The target was an acyltransferase from Mycobacteriales, possibly just one domain of the enzyme. Its binding site was a helical surface, largely hydrophobic, with a few positively charged side chains along one side.

Target sequence: MGQRVDGVVSDIERESTMGLLLKVLPLTRVIDIVNQQRYMKLCLGILKRSNVSVQGSPLWIAPSVYWDAKSPGIIEVQDQCVISEQVVFLTHDFSLDRYAKQHNLLEDSSFELVKESPVVISRYAFIGIRAVVLPGVTVGEGSIVGAGSVVTKDVPPGTVVAGNPAREVSTVSDYWDRRNGSFARKQKRK

Starting design, a 65-residue minibinder: DLDDLLDLFDDEDDRDFVRFLHDVFDDEDSTEDDLIEAFYFFLIYYAFNDDPDKIIDAFFELAER

This is the structural model for those sequences.
């Protein structure tokens, strides 16, 4: 049980089976090696039965994605999106609690200051390996989040963002015009 | 109902496996480690099973409590 527990009440002693399965979702990689279609069906089945809202058919969601999903529907992933390895979705922010506690700004020590805000990954979005998406962010339709980026604000549709903090580097349309020729046209492997 | 679920399977190995999952998920004494172990066996069985749609449906029916 390794989720946020700093003053936020949690039931460390017992979780639903689906909550447990979400935490050990990386074990499903054994299926991914053998049969990606079976892997995706199982992955989406677990996500749909958890606090993650799945709309349509995401194209690919890596087994290693971290889901900070403690409230129903707090993270939504939509049709045809791709979520790469080791992406982190965060929906909680406890950071200002430390300032509030240091300065005695809360009713007493039994209170804490926490932000909880939803994350949405829109249709056709591509989230690069090891990207981190912060609470309250919508990644817009058809956008591209570069590998290793920290997304602190909404990404407009059709936008390429990268960096920490992530900033717009171009539109996806402009990126296509400049770079599509360096991509191979391959048939999807099984 | 376990009996109704088992009736969906003609293959005796499939019925035995579904019964195994039921016995683990329904047992009050099952630990988190027992559940994770059953899940791991399910992953292997599902990956190579000839009728994966029935097996995955049974898995979710048994695991949702």
């Amino acid at each position: 049980m390794g989720q946020r527990v700093d003053g936020v009440v949690s039931d460390i002693e017992r979780e639903s089976t689906m909550g447990l399965l979400l935490k050990v979702l990386p074990l499903t990689r054994v299926i991914d090696i053998v049969n990606q279609q079976r892997y995706m069906k199982l992955c989406l089945g677990i996500l749909k039965r958890s606090n993650v809202s799945v709309q349509g058919s995401p194209l690919w969601i890596a087994p290693s994605v971290y889901w900070d999903a403690k409230s129903p529907g707090i993270i939504e992933v939509q049709d045809q999106c791709v979520i790469s390895e080791q992406v982190v979705f965060l929906t909680h922010d406890f950071s200002l609690d430390r300032y509030a506690k240091q300065h005695n700004l809360l009713e007493d020590s039994s209170f804490e200051l926490v932000k909880e805000s939803p994350v949405v990954i829109s249709r056709y979005a591509f989230i690069g390996i090891r990207a981190v998406v912060l609470p309250g962010v919508t990644v817009g339709e058809g956008s591209i989040v570069g590998a290793g980026s920290v997304v602190t604000k909404d990404v407009p549709p059709g936008t390429v963002v990268a960096g920490n903090p992530a900033r717009e580097v171009s539109t996806v349309s402009d990126y296509w015009d400049r770079r599509n020729g360096s991509f191979a046209r391959k048939q999807k492997r099984k | 109902d376990l009996d109704d679920l088992l009736d969906l399977f003609d293959d005796e190995d499939d019925r035995d496996f579904v019964r195994f999952l039921h016995d683990v998920f329904d047992d009050e004494d099952s630990t988190e480690d027992d559940l994770i172990e059953a899940f791991y066996f399910f992953l292997i069985y599902y990956a190579f099973n000839d009728d994966p749609d029935k097996i995955i449906d049974a898995f979710f029916e048994l695991a949702e409590r």

The binder faced the site mainly with its third and fourth helices. All structures and binding changes here were computed by a model, and none was measured. Each trial made one or two swaps in the reference, meaning the best design up to that point.

## Trial 1: L43S and A63Q

Binder L43, in helix 3, lay against target L27, T28, V30 and I31, while A63, in helix 4, made a backbone hydrogen bond to target T17. Swapping in L43S and A63Q seemed to help predicted binding, and this variant became the reference.

S43 touched only target T28 and I31, and Q63 rested on target M18. Binder F39 traded target L27 for L25 and L42, and binder A47 reached target I31. A smaller residue at 43 may have let helix 3 settle better, though this trial alone could not separate the swaps.

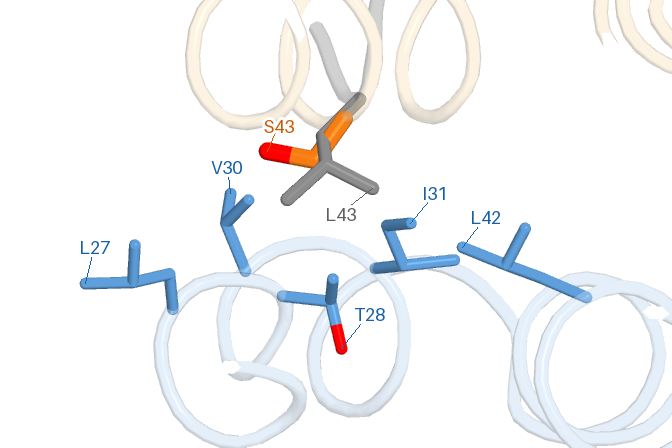
L43S beside target L27, T28, V30, I31 and L42, with the old side chain gray, the new one orange and target residues blue. Dashes in these pictures mark polar contacts in a single prediction; only those that persist from model to model count as bonds in the text.

## Trial 2: I36L and A47L

In helix 3, binder I36 touched target L20 and V24, and A47 touched target I31 while its backbone hydrogen-bonded to target R38. For the I36L and A47L variant, predicted affinity declined sharply.

The model could not place this binder reliably. Leucine may have been too bulky at 47, but the change at 36 could also have been responsible.

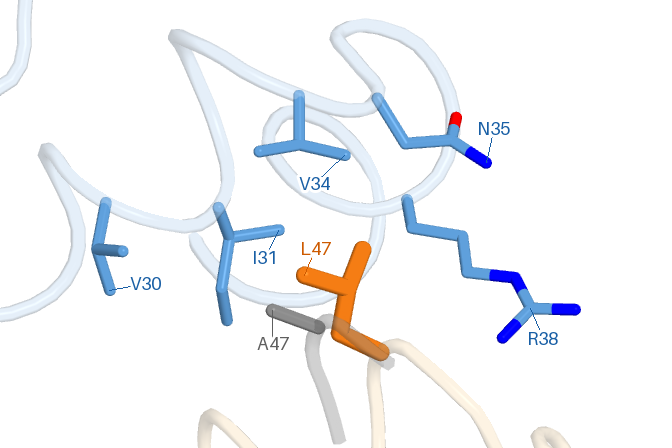
A47L with target V30, I31, V34, N35 and R38.

## Trial 3: I44A

Binder I44, in helix 3, only grazed target V30. Predicted binding after I44A was much weaker.

Alanine made no lasting target contact, binder F39 lost target L25, and binder F59 lost target L42. Isoleucine may have braced neighboring residues, since its own contact hardly explained so large a drop.

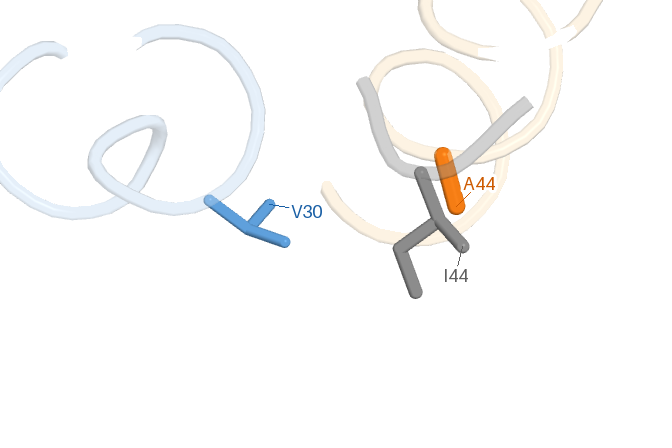
I44A beside target V30.

## Trial 4: I56L

Binder I56, in helix 4, sat against target K41 and L42. In the model, I56L seemed to hurt binding.

Leucine kept both partners, though binder F25, in helix 2, lost target T17. The two isomers are similarly hydrophobic, so the site may have preferred isoleucine's shape, which branches nearer the backbone.

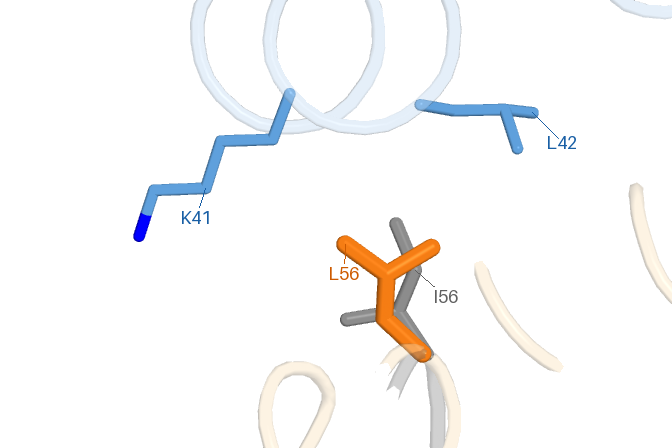
I56L with target K41 and L42.

## Trial 5: S43L

Binder S43 touched target T28 and I31, and S43L restored the original leucine while keeping Q63. For this variant, computed affinity fell steeply.

Leucine regained target L27 and V30, but binder F39 lost target L25 and L42, and binder F25 lost target T17. This isolated position 43 and supported serine's part in trial 1. The larger side chain probably made its own contacts at the expense of its neighbors' fit.

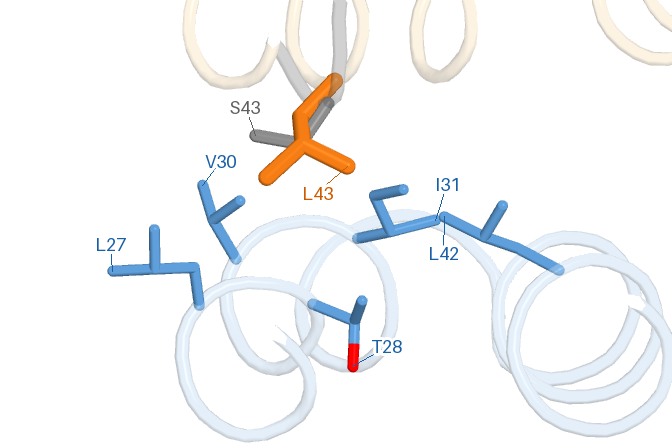
S43L among target L27, T28, V30, I31 and L42.

## Trial 6: I36F and Q63M

Binder I36 rested on target L20 and V24, and Q63 on target M18. Binding after I36F and Q63M was predicted to be far weaker.

F36 added target K23, M63 shifted to target T17 and L21, and binder E32 formed a salt bridge with target K23. However, binder F39 exchanged target L21 and L25 for L27, and binder F25 lost target T17. Either swap may have displaced F39, at a cost the new contacts did not repay.

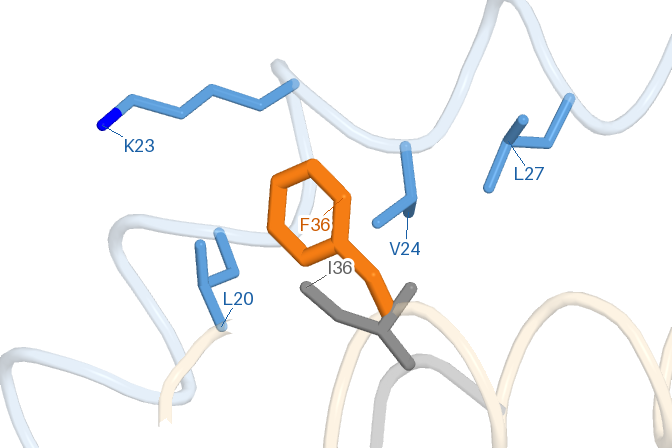
I36F with target L20, K23, V24 and L27.

## Trial 7: I56E

Binder I56 lay against target K41 and L42. The swap I56E appeared to hurt predicted binding badly.

No dependable pose emerged. Glutamate could in principle pair with the lysine, but it would also press a charge against the leucine. Together with trial 4, this suggested a need for a hydrophobic side chain of a particular shape.

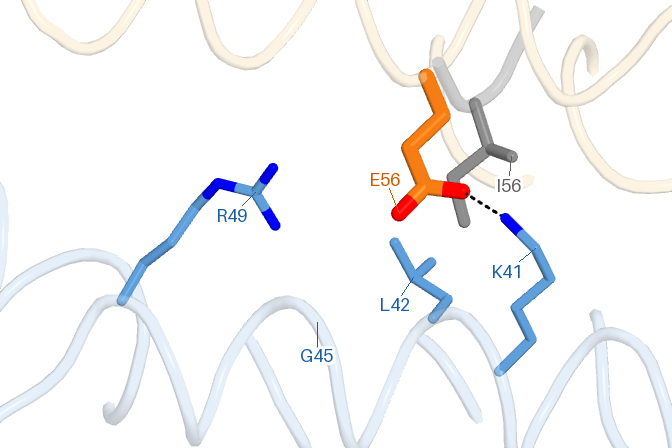
I56E near target K41, L42, G45 and R49.

## Trial 8: F39I and F59L

Binder F39 nestled among target L21, V24, L25, T28, L42 and I46, and F59, in helix 4, touched target L21 and L42. For the F39I and F59L variant, modelled affinity dropped greatly.

The binder's placement became uncertain. Both swaps kept hydrophobic character but removed an aromatic ring, so one or both may have left the shared patch underfilled.

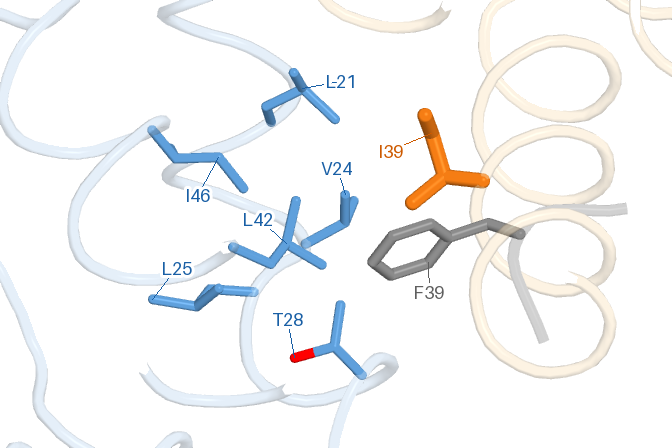
F39I among target L21, V24, L25, T28, L42 and I46.

## Trial 9: Y40Q and D57P

Binder Y40, in helix 3, brushed target L27, and D57, in helix 4, brushed target K41. Predicted binding after Y40Q and D57P was much weaker.

The model settled on no trustworthy complex. Proline lacks the backbone NH that a helix needs and may have distorted helix 4, although losing the tyrosine could also have mattered.

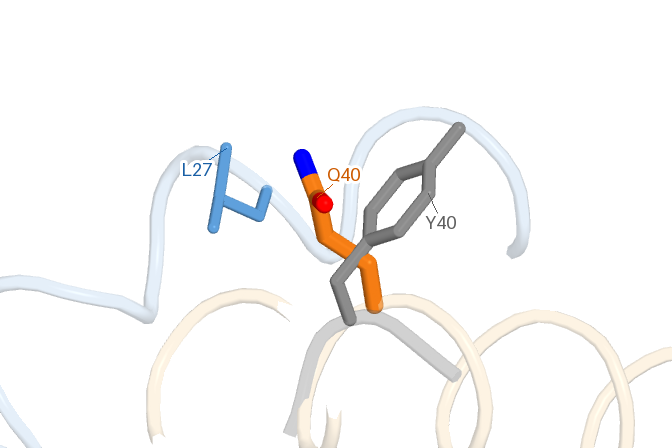
Y40Q beside target L27.

## Trial 10: E32Y and F39S

Binder E32, in helix 3, touched target L20, and F39 filled the hydrophobic patch around target L21, L25 and L42. Together, E32Y and F39S seemed to hurt computed binding severely.

The docking was again unreliable. A small, polar serine would leave that patch largely uncovered, which fitted trial 8, but neither trial changed F39 alone.

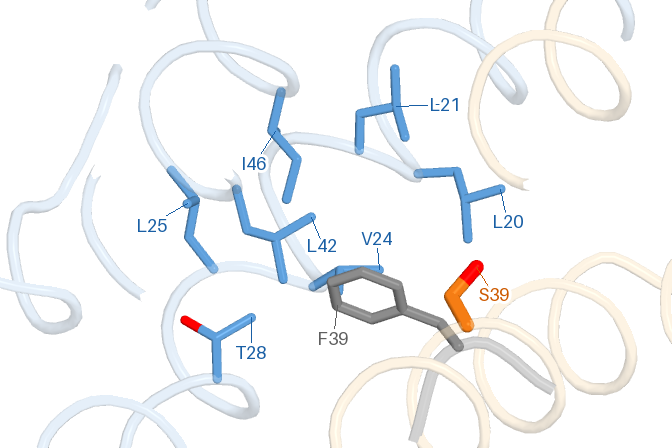
F39S with target L20, L21, V24, L25, T28, L42 and I46.

## Trial 11: E32I and I36L

Binder E32 and I36 both touched target L20, and I36 also met target V24. For the E32I and I36L variant, predicted affinity declined steeply.

I32 scarcely reached target L20, and L36 kept only target V24. Binder L35 also lost target L20, while binder F25 lost target T17 and binder F39 lost target L25. This end of helix 3 apparently fitted less closely despite being more hydrophobic.

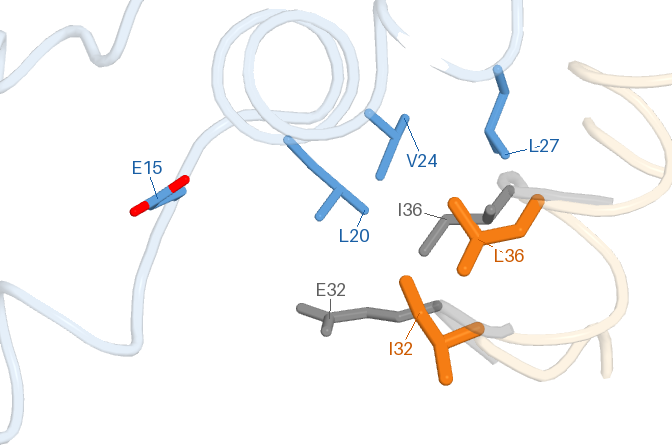
I36L and E32I with target E15, L20, V24 and L27.

## Trial 12: F48L and F60N

Binder F48, ending helix 3, touched target V30 and V34, while F60, in helix 4, spanned target M18, L42, G45, I46 and R49. Modelled binding after F48L and F60N was far weaker.

The binder adopted a different pose, in which L48 had no consistent partner and N60 hydrogen-bonded to the backbone of target V30 and D32. Losing one or both rings probably removed an anchor for the earlier arrangement.

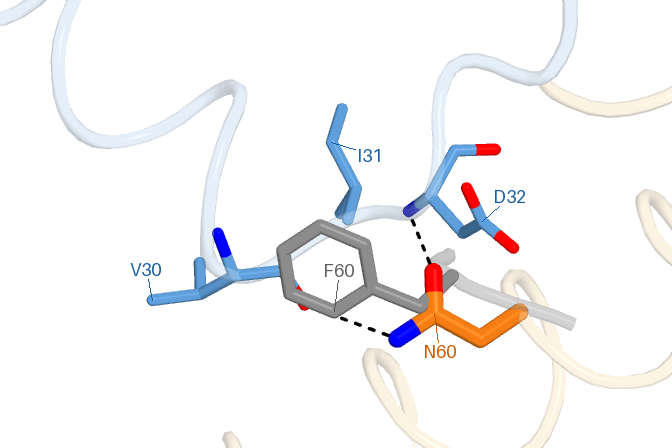
F60N with target V30, I31 and D32, the old binder overlaid on the variant's pose.

## Trial 13: P52A

Binder P52, early in helix 4, rested against target R38. P52A seemed to help predicted binding, and the variant became the reference.

Alanine kept that contact, while binder F59 lost target L42 and binder F60 lost target M18. The contacts did not explain the gain, though removing proline's backbone constraint may have eased the helix into place.

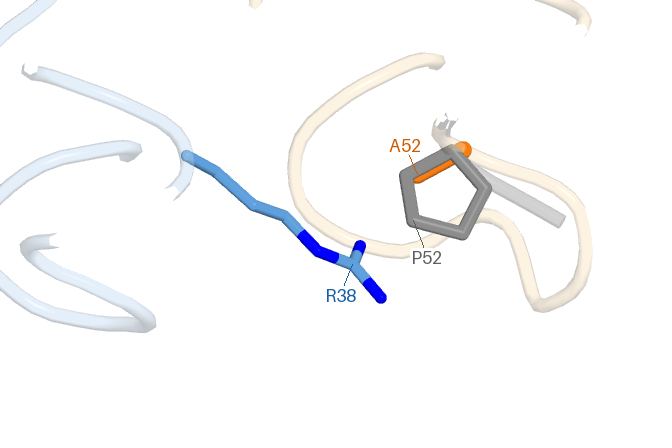
P52A beside target R38.

## Trial 14: F25L and A52R

Binder F25 touched target T17, and A52 touched target R38. For the F25L and A52R variant, computed affinity fell sharply.

No convincing pose was found. A long, positive side chain at 52 might have crowded and repelled target R38, but the loss of the ring at 25 could not be ruled out.

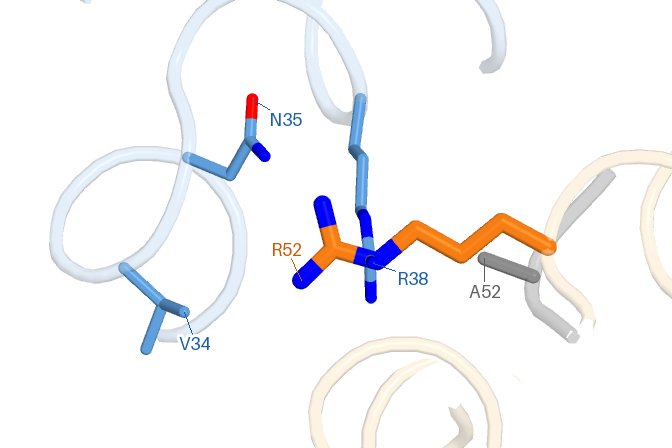
A52R near target V34, N35 and R38, the variant overlaid on the earlier design's pose.

## Trial 15: I44A

Binder I44 still only skimmed target V30 in the reference carrying A52. Predicted binding after I44A was weaker, though the drop was smaller than in trial 3.

Alanine again had no stable target partner. A loss in both backgrounds suggested a supporting role for isoleucine that its contacts did not reveal.

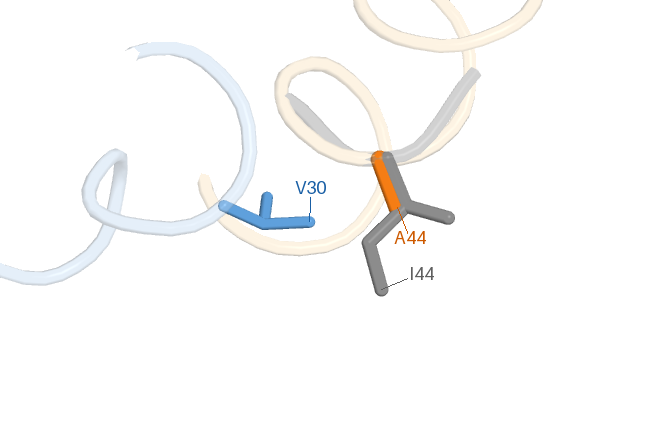
I44A next to target V30.

## What the predictions favor

The best design came from trial 13 and carried L43S, P52A and A63Q. Its interface was modelled with confidence, and its predicted binding was far better than the starting design's.

Final sequence: DLDDLLDLFDDEDDRDFVRFLHDVFDDEDSTEDDLIEAFYFFSIYYAFNDDADKIIDAFFELQER

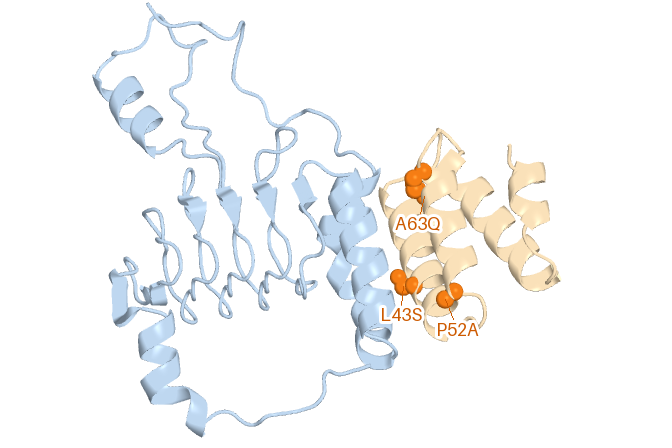
The whole final complex, with the target pale blue, the binder pale orange and side chains that differ from the start as orange spheres.

The predictions favored a hydrophobic center, with binder F39 against target L21, V24, L25, T28, L42 and I46, and binder F60 against target L42, G45, I46 and R49. Binder F25, I36, F48 and F59 flanked it. All of these were changed only in paired swaps, so their individual worth remained uncertain.

Polar contacts lined the target's basic side. Binder Y46, A47 and N49 hydrogen-bonded with target R38, while binder D53 and E64 formed salt bridges with target K41 and R49, respectively. Single swaps gave the clearest preferences in the binder: a small serine at 43, alanine over proline at 52, and isoleucine at both 44 and 56.

The predictions argued against leucine at binder position 43, alanine at 44, and leucine or especially glutamate at 56. Less certainly, they discouraged removing the aromatic rings, adding bulk at 47, placing arginine at 52 or putting proline in the middle of helix 4.